# A nanobody against a Terrabacteria transcriptional regulator

The target, a transcriptional regulator from the Terrabacteria group: MTTLGIKTSATATATFPELLTAEQVAELLGVSAATVSRWGALREHGADVGPPCYTLSDRVRRWDAAEVRAWLRKVRR

The starting nanobody, numbered sequentially along its chain: QVQLVESGGGLVQAGGSLRLSCAASGSISSYDETGWYRQAPGKQRELVAAIYSNGLIIYADSVKGRFTLSRDNAKNTVYLQMNSLKPEDTAVYYCNVFGSGDYWGQGTQVTVSS

Structure prediction before any mutation:
Amino acid sequence: MTTLGIKTSATATATFPELLTAEQVAELLGVSAATVSRWGALREHGADVGPPCYTLSDRVRRWDAAEVRAWLRKVRR
Amino acid sequence: QVQLVESGGGLVQAGGSLRLSCAASGSISSYDETGWYRQAPGKQRELVAAIYSNGLIIYADSVKGRFTLSRDNAKNTVYLQMNSLKPEDTAVYYCNVFGSGDYWGQGTQVTVSS
């Protein structure tokens, strides 16, 4: 069971990024997966919304967990 | 279908305030996102403020502390209180409701003069 606010080891010796699906980002933030996917689509079309994402293939997006958390600190109080 | 009607835009001097309103023709409380975007000439559209179904509220960094998003579910209306306005806030502001559909208002112009 994944809960909001699960701490990941950001200081691990190997910097292997934890890549998340839209569903995993949604669970982390408590929003819908449709919302996260829409952020990716809007960003692809030049809008400044949502956390940075990686496009791995035509229809596959992934998010770096550390980048998602950094984004959230930037946009919320 | 949800229809969105924006109001409250206009011309204001720097340092002034405006309140934008967005009245929806149907219930908005169950949607994933309700909020405001803006687009200035020559710039990409950006999220200004949004409230999500889990209660998360986010603001663009450039408006934090000056703008406040609120929602009145009984009136199906979302508000953006804009204080300490700057010329950089000049843009067309769009109301957006997203969930089972993606609905946008026609936009309301906000112009901040020095």

All structures and outcomes here were predicted by computer, and none was measured in an experiment.

## The target's surface from Leu29 to Trp39

We began with Asp32→Glu + Phe98→Leu, a pair predicted to be strongly deleterious. The binder's Asp32, in CDR1, had hydrogen-bonded to the target's Ser32, while Phe98 in CDR3 lay against the target's Ala34, Thr35 and Arg38. The mutant could not be placed reliably. A longer acid or a lost ring might have been responsible, and the starting design remained the current lead.

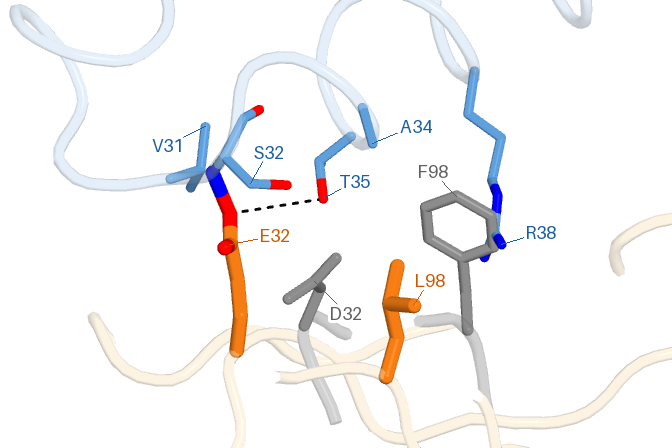
Asp32→Glu + Phe98→Leu near the target's Ser32, Ala34, Thr35 and Arg38, with old side chains gray, new ones orange and target residues blue. Here and below, any dashes link polar atoms that lie close in one sampled model; the discussion ignores those that don't recur across predictions.

Tyr52→Ala + Asn54→Arg, in CDR2, was predicted to be beneficial and became the current lead. Tyrosine had covered the target's Val31, Thr35 and Trp39, whereas alanine reached only Val31. Arginine still touched the target's Gly30 but lacked asparagine's hydrogen bonds to the Leu29 and Gly30 backbone. The binder's Glu33 gained a hydrogen bond to the target's Trp39, which may have compensated, though neither replacement could be credited alone.

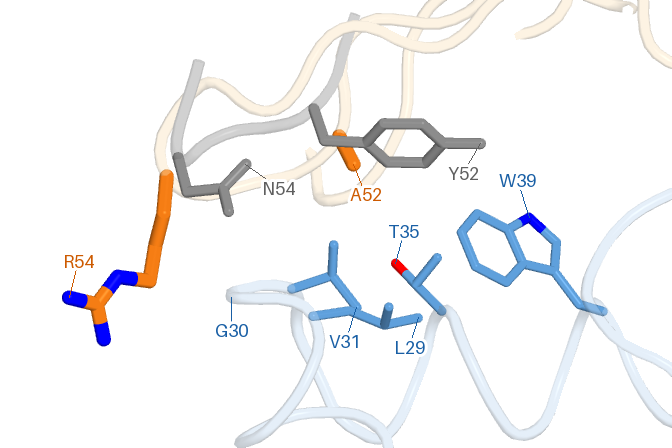
Tyr52→Ala + Asn54→Arg beside the target's Leu29, Gly30, Val31, Thr35 and Trp39.

## CDR2 and the target's C-terminal region

For Ile58→Val, the prediction was strongly deleterious. This CDR2 isoleucine had nestled against the target's Trp39, Trp71 and Val75. Valine is just one carbon smaller, yet no dependable complex emerged, suggesting that this hydrophobic patch needed to be filled closely.

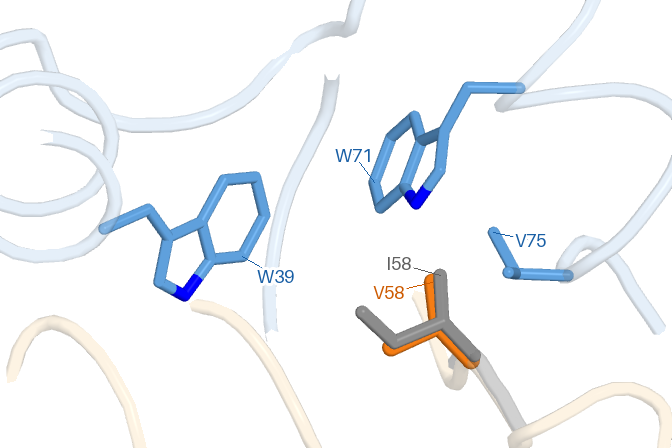
Ile58→Val laid onto the earlier design's pose, with the target's Trp39, Trp71 and Val75.

Ile58→Ser + Tyr59→Arg was predicted to be highly deleterious as well. Beside Ile58, the binder's Tyr59 had made a backbone hydrogen bond with the target's Val75 and rested against Arg77. The mutant's position was uncertain. Serine would leave the hydrophobic patch poorly covered, and arginine might repel Arg77.

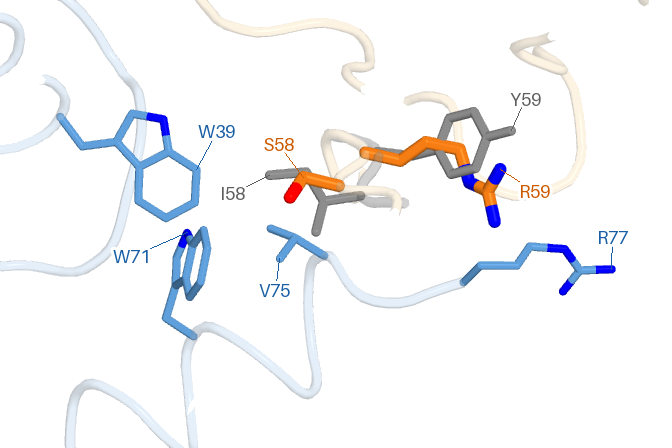
Ile58→Ser + Tyr59→Arg laid onto the earlier design's pose, with the target's Trp39, Trp71, Val75 and Arg77.

A strongly deleterious prediction also followed Ile58→Ser + Asp102→Arg, which gave no trustworthy pose. Besides shrinking position 58, it reversed the charge of a CDR3 aspartate that had formed a salt bridge with the target's Arg38. Either change could have sufficed.

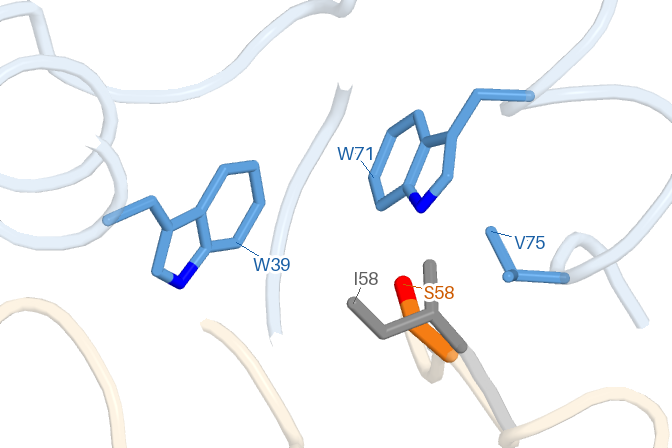
Ile58→Ser laid onto the earlier design's pose, beside the target's Trp39, Trp71 and Val75.

Next came Arg54→Gln + Asn96→Trp, predicted to be severely deleterious. The binder's Arg54 had touched the target's Gly30, and Asn96 in CDR3 had hydrogen-bonded to the target's Arg38. Without a credible model of the mutant, we could only suspect that tryptophan was too bulky for that polar site.

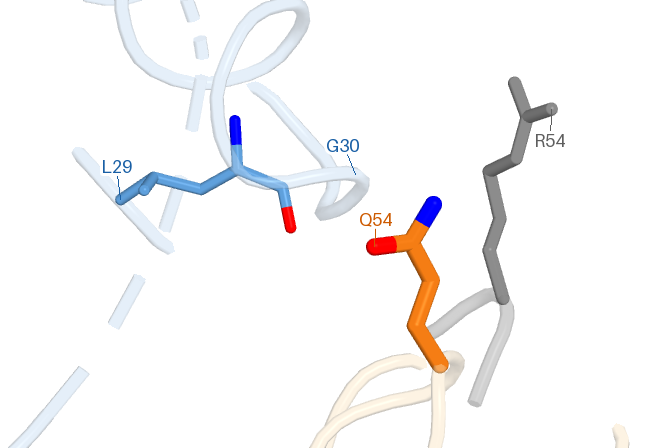
Arg54→Gln beside the target's Leu29 and Gly30.

Arg54→Asn + Tyr59→Glu was predicted to be beneficial, and it took over as the current lead, with Ala52 retained. The restored asparagine again hydrogen-bonded to the backbone of the target's Leu29 and Gly30, while the binder's Ala52 slipped away from the target's Val31. Glu59 kept tyrosine's backbone bond to the target's Val75 and its contact with Arg77. An acid plausibly suited this basic tail, although no salt bridge appeared and either replacement could have driven the gain.

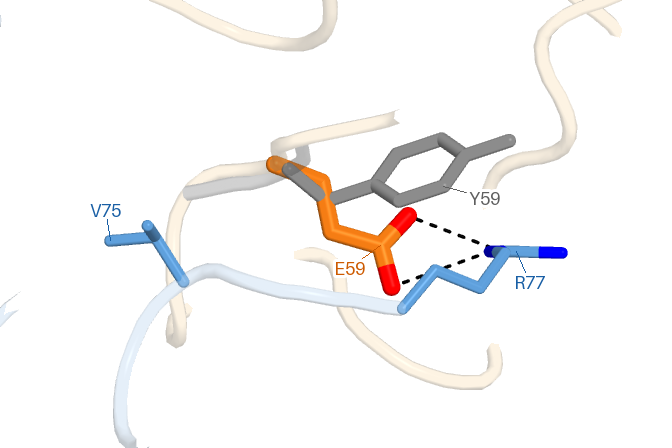
Tyr59→Glu beside the target's Val75 and Arg77.

The combination Leu56→Phe + Glu59→Tyr was predicted to be strongly deleterious and had no convincing pose. The binder's Leu56 had leaned on the target's Leu72, where a rigid ring might not have fitted. Tyrosine, though tolerated at 59 earlier, also removed the negative charge near the target's Arg77.

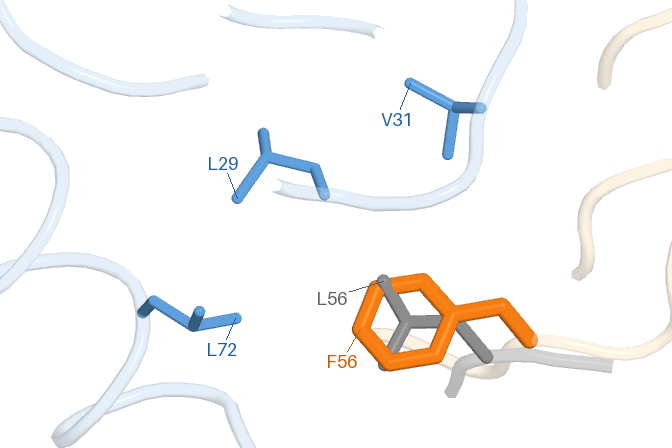
Leu56→Phe near the target's Leu29, Val31 and Leu72.

With Ile58→Leu + Asp102→Arg, the predicted effect was again highly deleterious, and the arrangement of the complex was unresolved. Leucine would offer the same volume but different branching to the target's Trp39, Trp71 and Val75. Arginine would put a like charge where aspartate had paired with the target's Arg38.

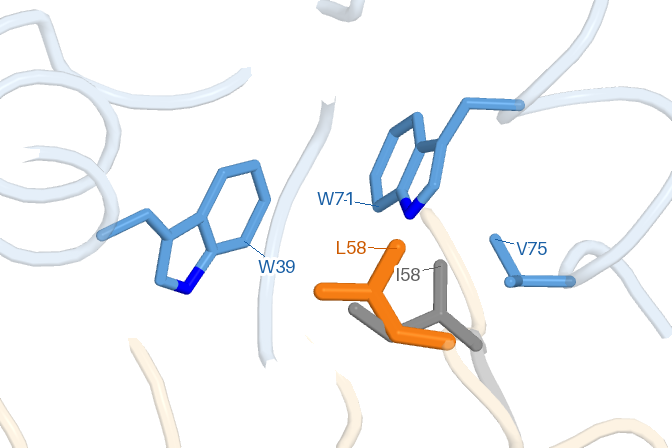
Ile58→Leu laid onto the earlier design's pose, with the target's Trp39, Trp71 and Val75.

Glu59→Leu, on its own, was predicted to be strongly deleterious. Leucine still touched the target's Arg77, but the backbone hydrogen bond to Val75 disappeared. Both tyrosine and glutamate had supported that bond, so the side chain seemed to influence how the two backbones met.

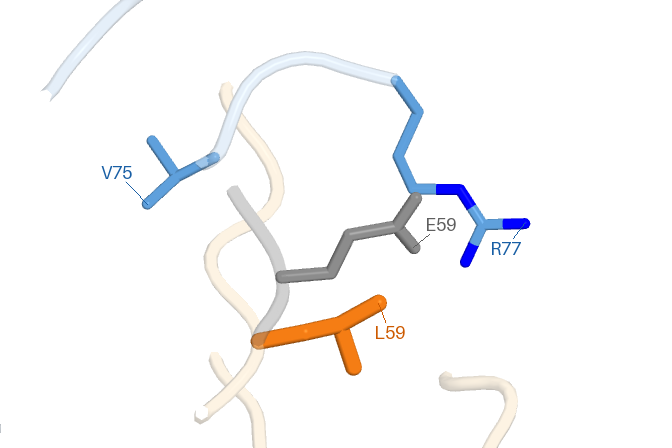
Glu59→Leu next to the target's Val75 and Arg77.

Swapping neighbours through Leu56→Ile + Ile57→Leu was predicted to be severely deleterious. The binder's Leu56 had contacted the target's Leu72, and Ile57 had lain along the target's Arg77, backbone hydrogen-bonded to backbone. No reliable pose remained. Since size and hydrophobicity were unchanged, the position of the branch probably mattered at one or both sites.

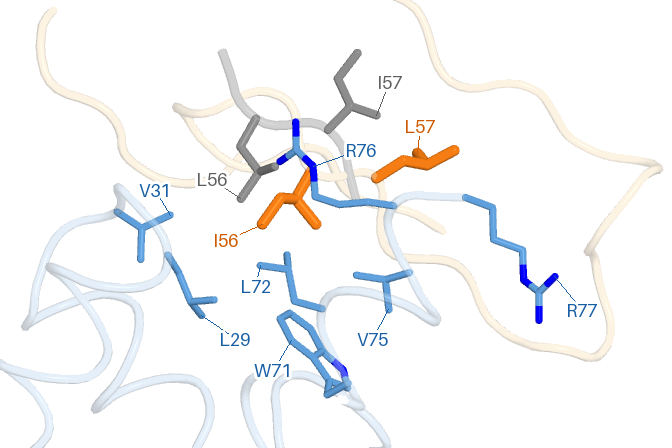
Leu56→Ile + Ile57→Leu among target residues including Leu72, Val75, Arg76 and Arg77.

Ile58→Leu + Glu59→Tyr drew a strongly deleterious prediction and could not be positioned with confidence. It reshaped the side chain facing the target's Trp39, Trp71 and Val75 and removed the acid beside Arg77. Each replacement had already appeared in a poor mutant, but neither had been tested alone.

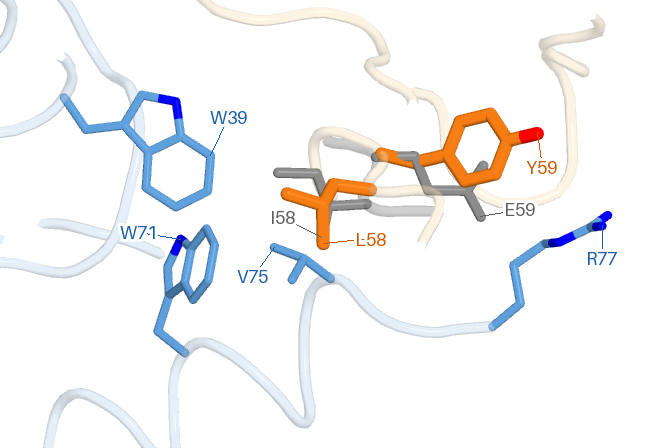
Ile58→Leu + Glu59→Tyr with the target's Trp39, Trp71, Val75 and Arg77.

We then had Ile57→Tyr + Asp102→Gln, predicted to be highly deleterious, with its placement left in doubt. A large ring might have disturbed the binder's backbone pairing with the target's Arg77, and uncharged glutamine could not reproduce the salt bridge to the target's Arg38.

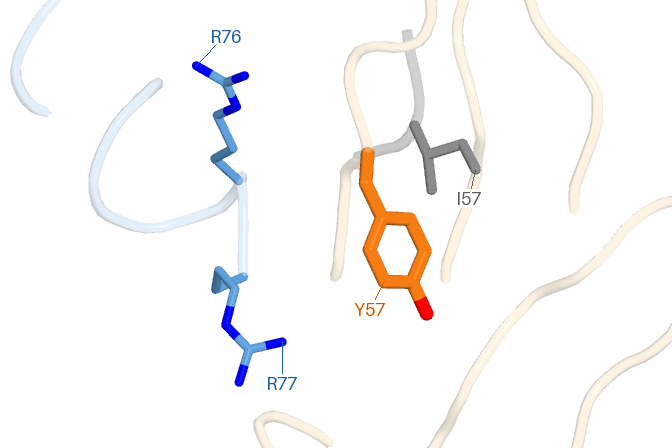
Ile57→Tyr beside the target's Arg76 and Arg77.

## Around the target's Thr35 and Arg38

Ala52→Phe was predicted to be beneficial and was carried forward as the current lead. Alanine had only grazed the target's Val31, whereas phenylalanine covered Val31, Thr35 and Trp39, although the binder's Ile58 lost touch with Trp39. The ring probably helped by burying more nonpolar surface. The original tyrosine had reached the same residues, so its hydroxyl may have been unhelpful, but no single replacement compared the two rings.

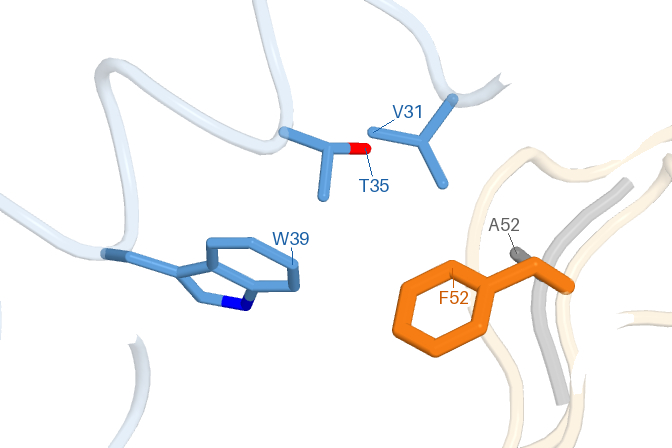
Ala52→Phe with the target's Val31, Thr35 and Trp39.

In CDR1, Glu33→Tyr was predicted to be strongly deleterious. Glutamate's salt bridge to the target's Arg38 gave way to a hydrogen bond and a contact with Thr35. The binder's Asp32 gained contacts with the target's Ser32 and Thr35, while the binder's Lys64 lost its bond to the target's Arg76 backbone. The added contacts apparently could not replace the charge pair.

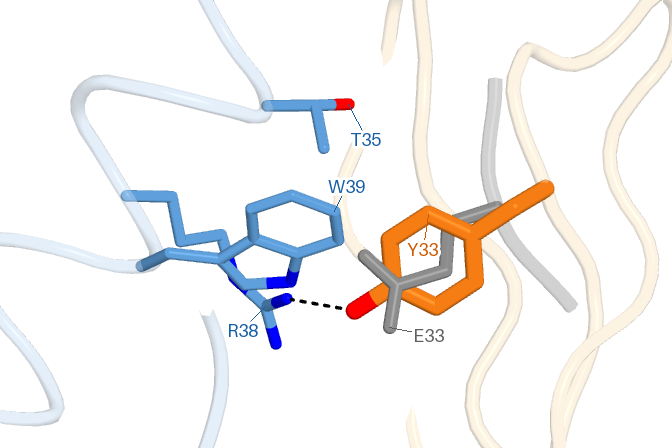
Glu33→Tyr near the target's Thr35, Arg38 and Trp39.

Next door, Asp32→Gln was predicted to be highly deleterious. Glutamine brushed the target's Val31 and Ser32 but lost aspartate's hydrogen bond to Ser32, and the binder's framework Gln44 lost contact with the target's Gly46. A short acid seemed to suit this site, consistent with the earlier mutant carrying glutamate here.

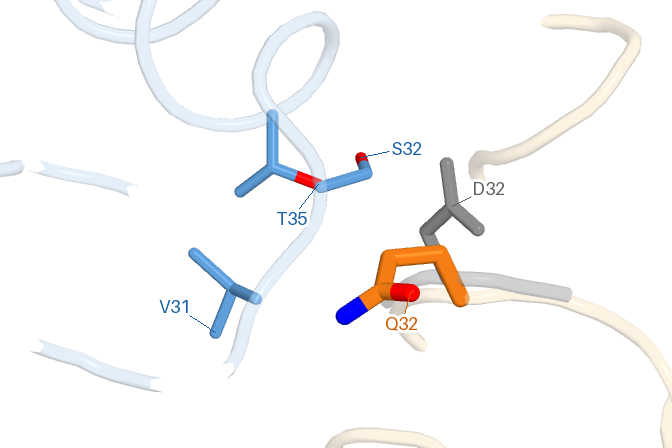
Asp32→Gln beside the target's Val31, Ser32 and Thr35.

The prediction for Asn96→Tyr was severely deleterious. Asparagine had hydrogen-bonded to the target's Arg38, but tyrosine found no lasting partner. The binder's Phe98 also lost the target's Ala34 and Thr35, and the binder's Glu46 drew away from the target's Asp48. As suspected for tryptophan, a bulky ring may have unsettled CDR3.

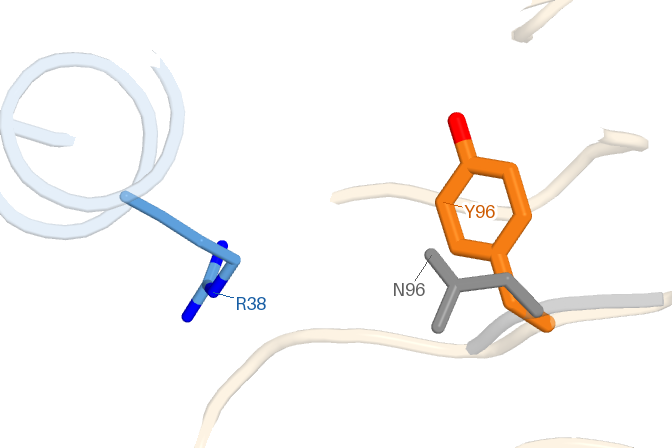
Asn96→Tyr near the target's Arg38.

## Along the target's Arg76 and Arg77

Leu56→Tyr + Ile57→Glu was predicted to be strongly deleterious. Tyr56 kept the contact that leucine made with the target's Arg76 in this lead. Glu57 formed a salt bridge with the target's Arg77 but lost isoleucine's backbone bond to it. Elsewhere, the binder's Tyr37 gained a hydrogen bond to the target's Arg38, while its Asn54, Lys64 and Glu46 lost contacts with the target's Leu29, Val75 and Asp48, respectively. Backbone alignment may have mattered more than the new charge pair.

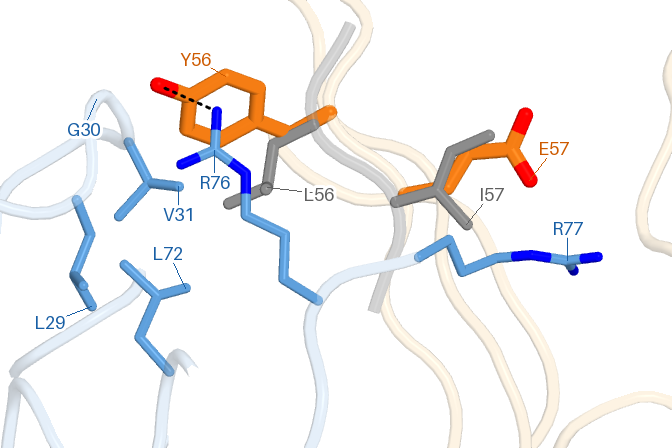
Leu56→Tyr + Ile57→Glu among target residues including Leu72, Arg76 and Arg77.

## What this target wants from a binder

The best design was the Ala52→Phe mutant, which differed from the start by Tyr52→Phe + Tyr59→Glu. It was predicted to be far better than the starting nanobody, with a confidently modelled interface.

Its sequence: QVQLVESGGGLVQAGGSLRLSCAASGSISSYDETGWYRQAPGKQRELVAAIFSNGLIIEADSVKGRFTLSRDNAKNTVYLQMNSLKPEDTAVYYCNVFGSGDYWGQGTQVTVSS

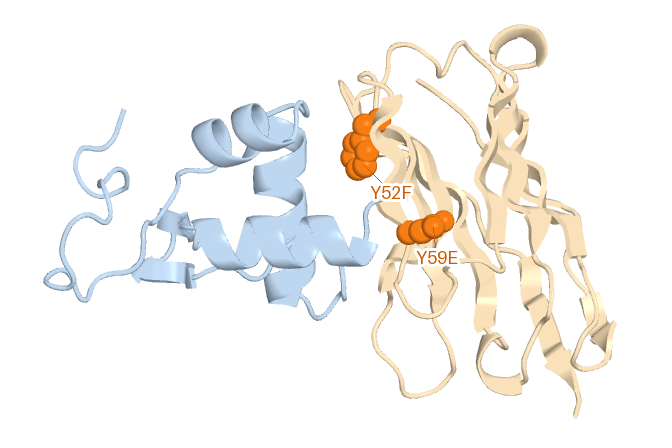
The whole final complex, with the target pale blue, the binder pale orange and side chains differing from the start as orange spheres.

The predictions favored a closely fitted CDR2: phenylalanine at 52 over the target's Val31, Thr35 and Trp39, and isoleucine at 58 against Trp71 and Val75. The binder's Ile57 and Glu59 paired with the backbone of the target's basic tail, with Leu56 alongside, and Asn54 bonded to the target's Leu29 and Gly30.

Around the target's Arg38, they favored acids at binder positions 33 and 102, a small polar asparagine at 96 and phenylalanine at 98, with aspartate at 32 for the target's Ser32. Support for positions 54, 56, 57, 98 and 102 came only from paired replacements. Framework positions 37 and 44 to 47 met the target's Gly46–Val49 loop, and 61 and 64 met its C-terminal region, but none was varied.

The predictions argued against shrinking or reshaping the binder's Ile58, placing a large ring at 96, removing the acids facing the target's Arg38, and trading backbone hydrogen bonds for extra side-chain contacts.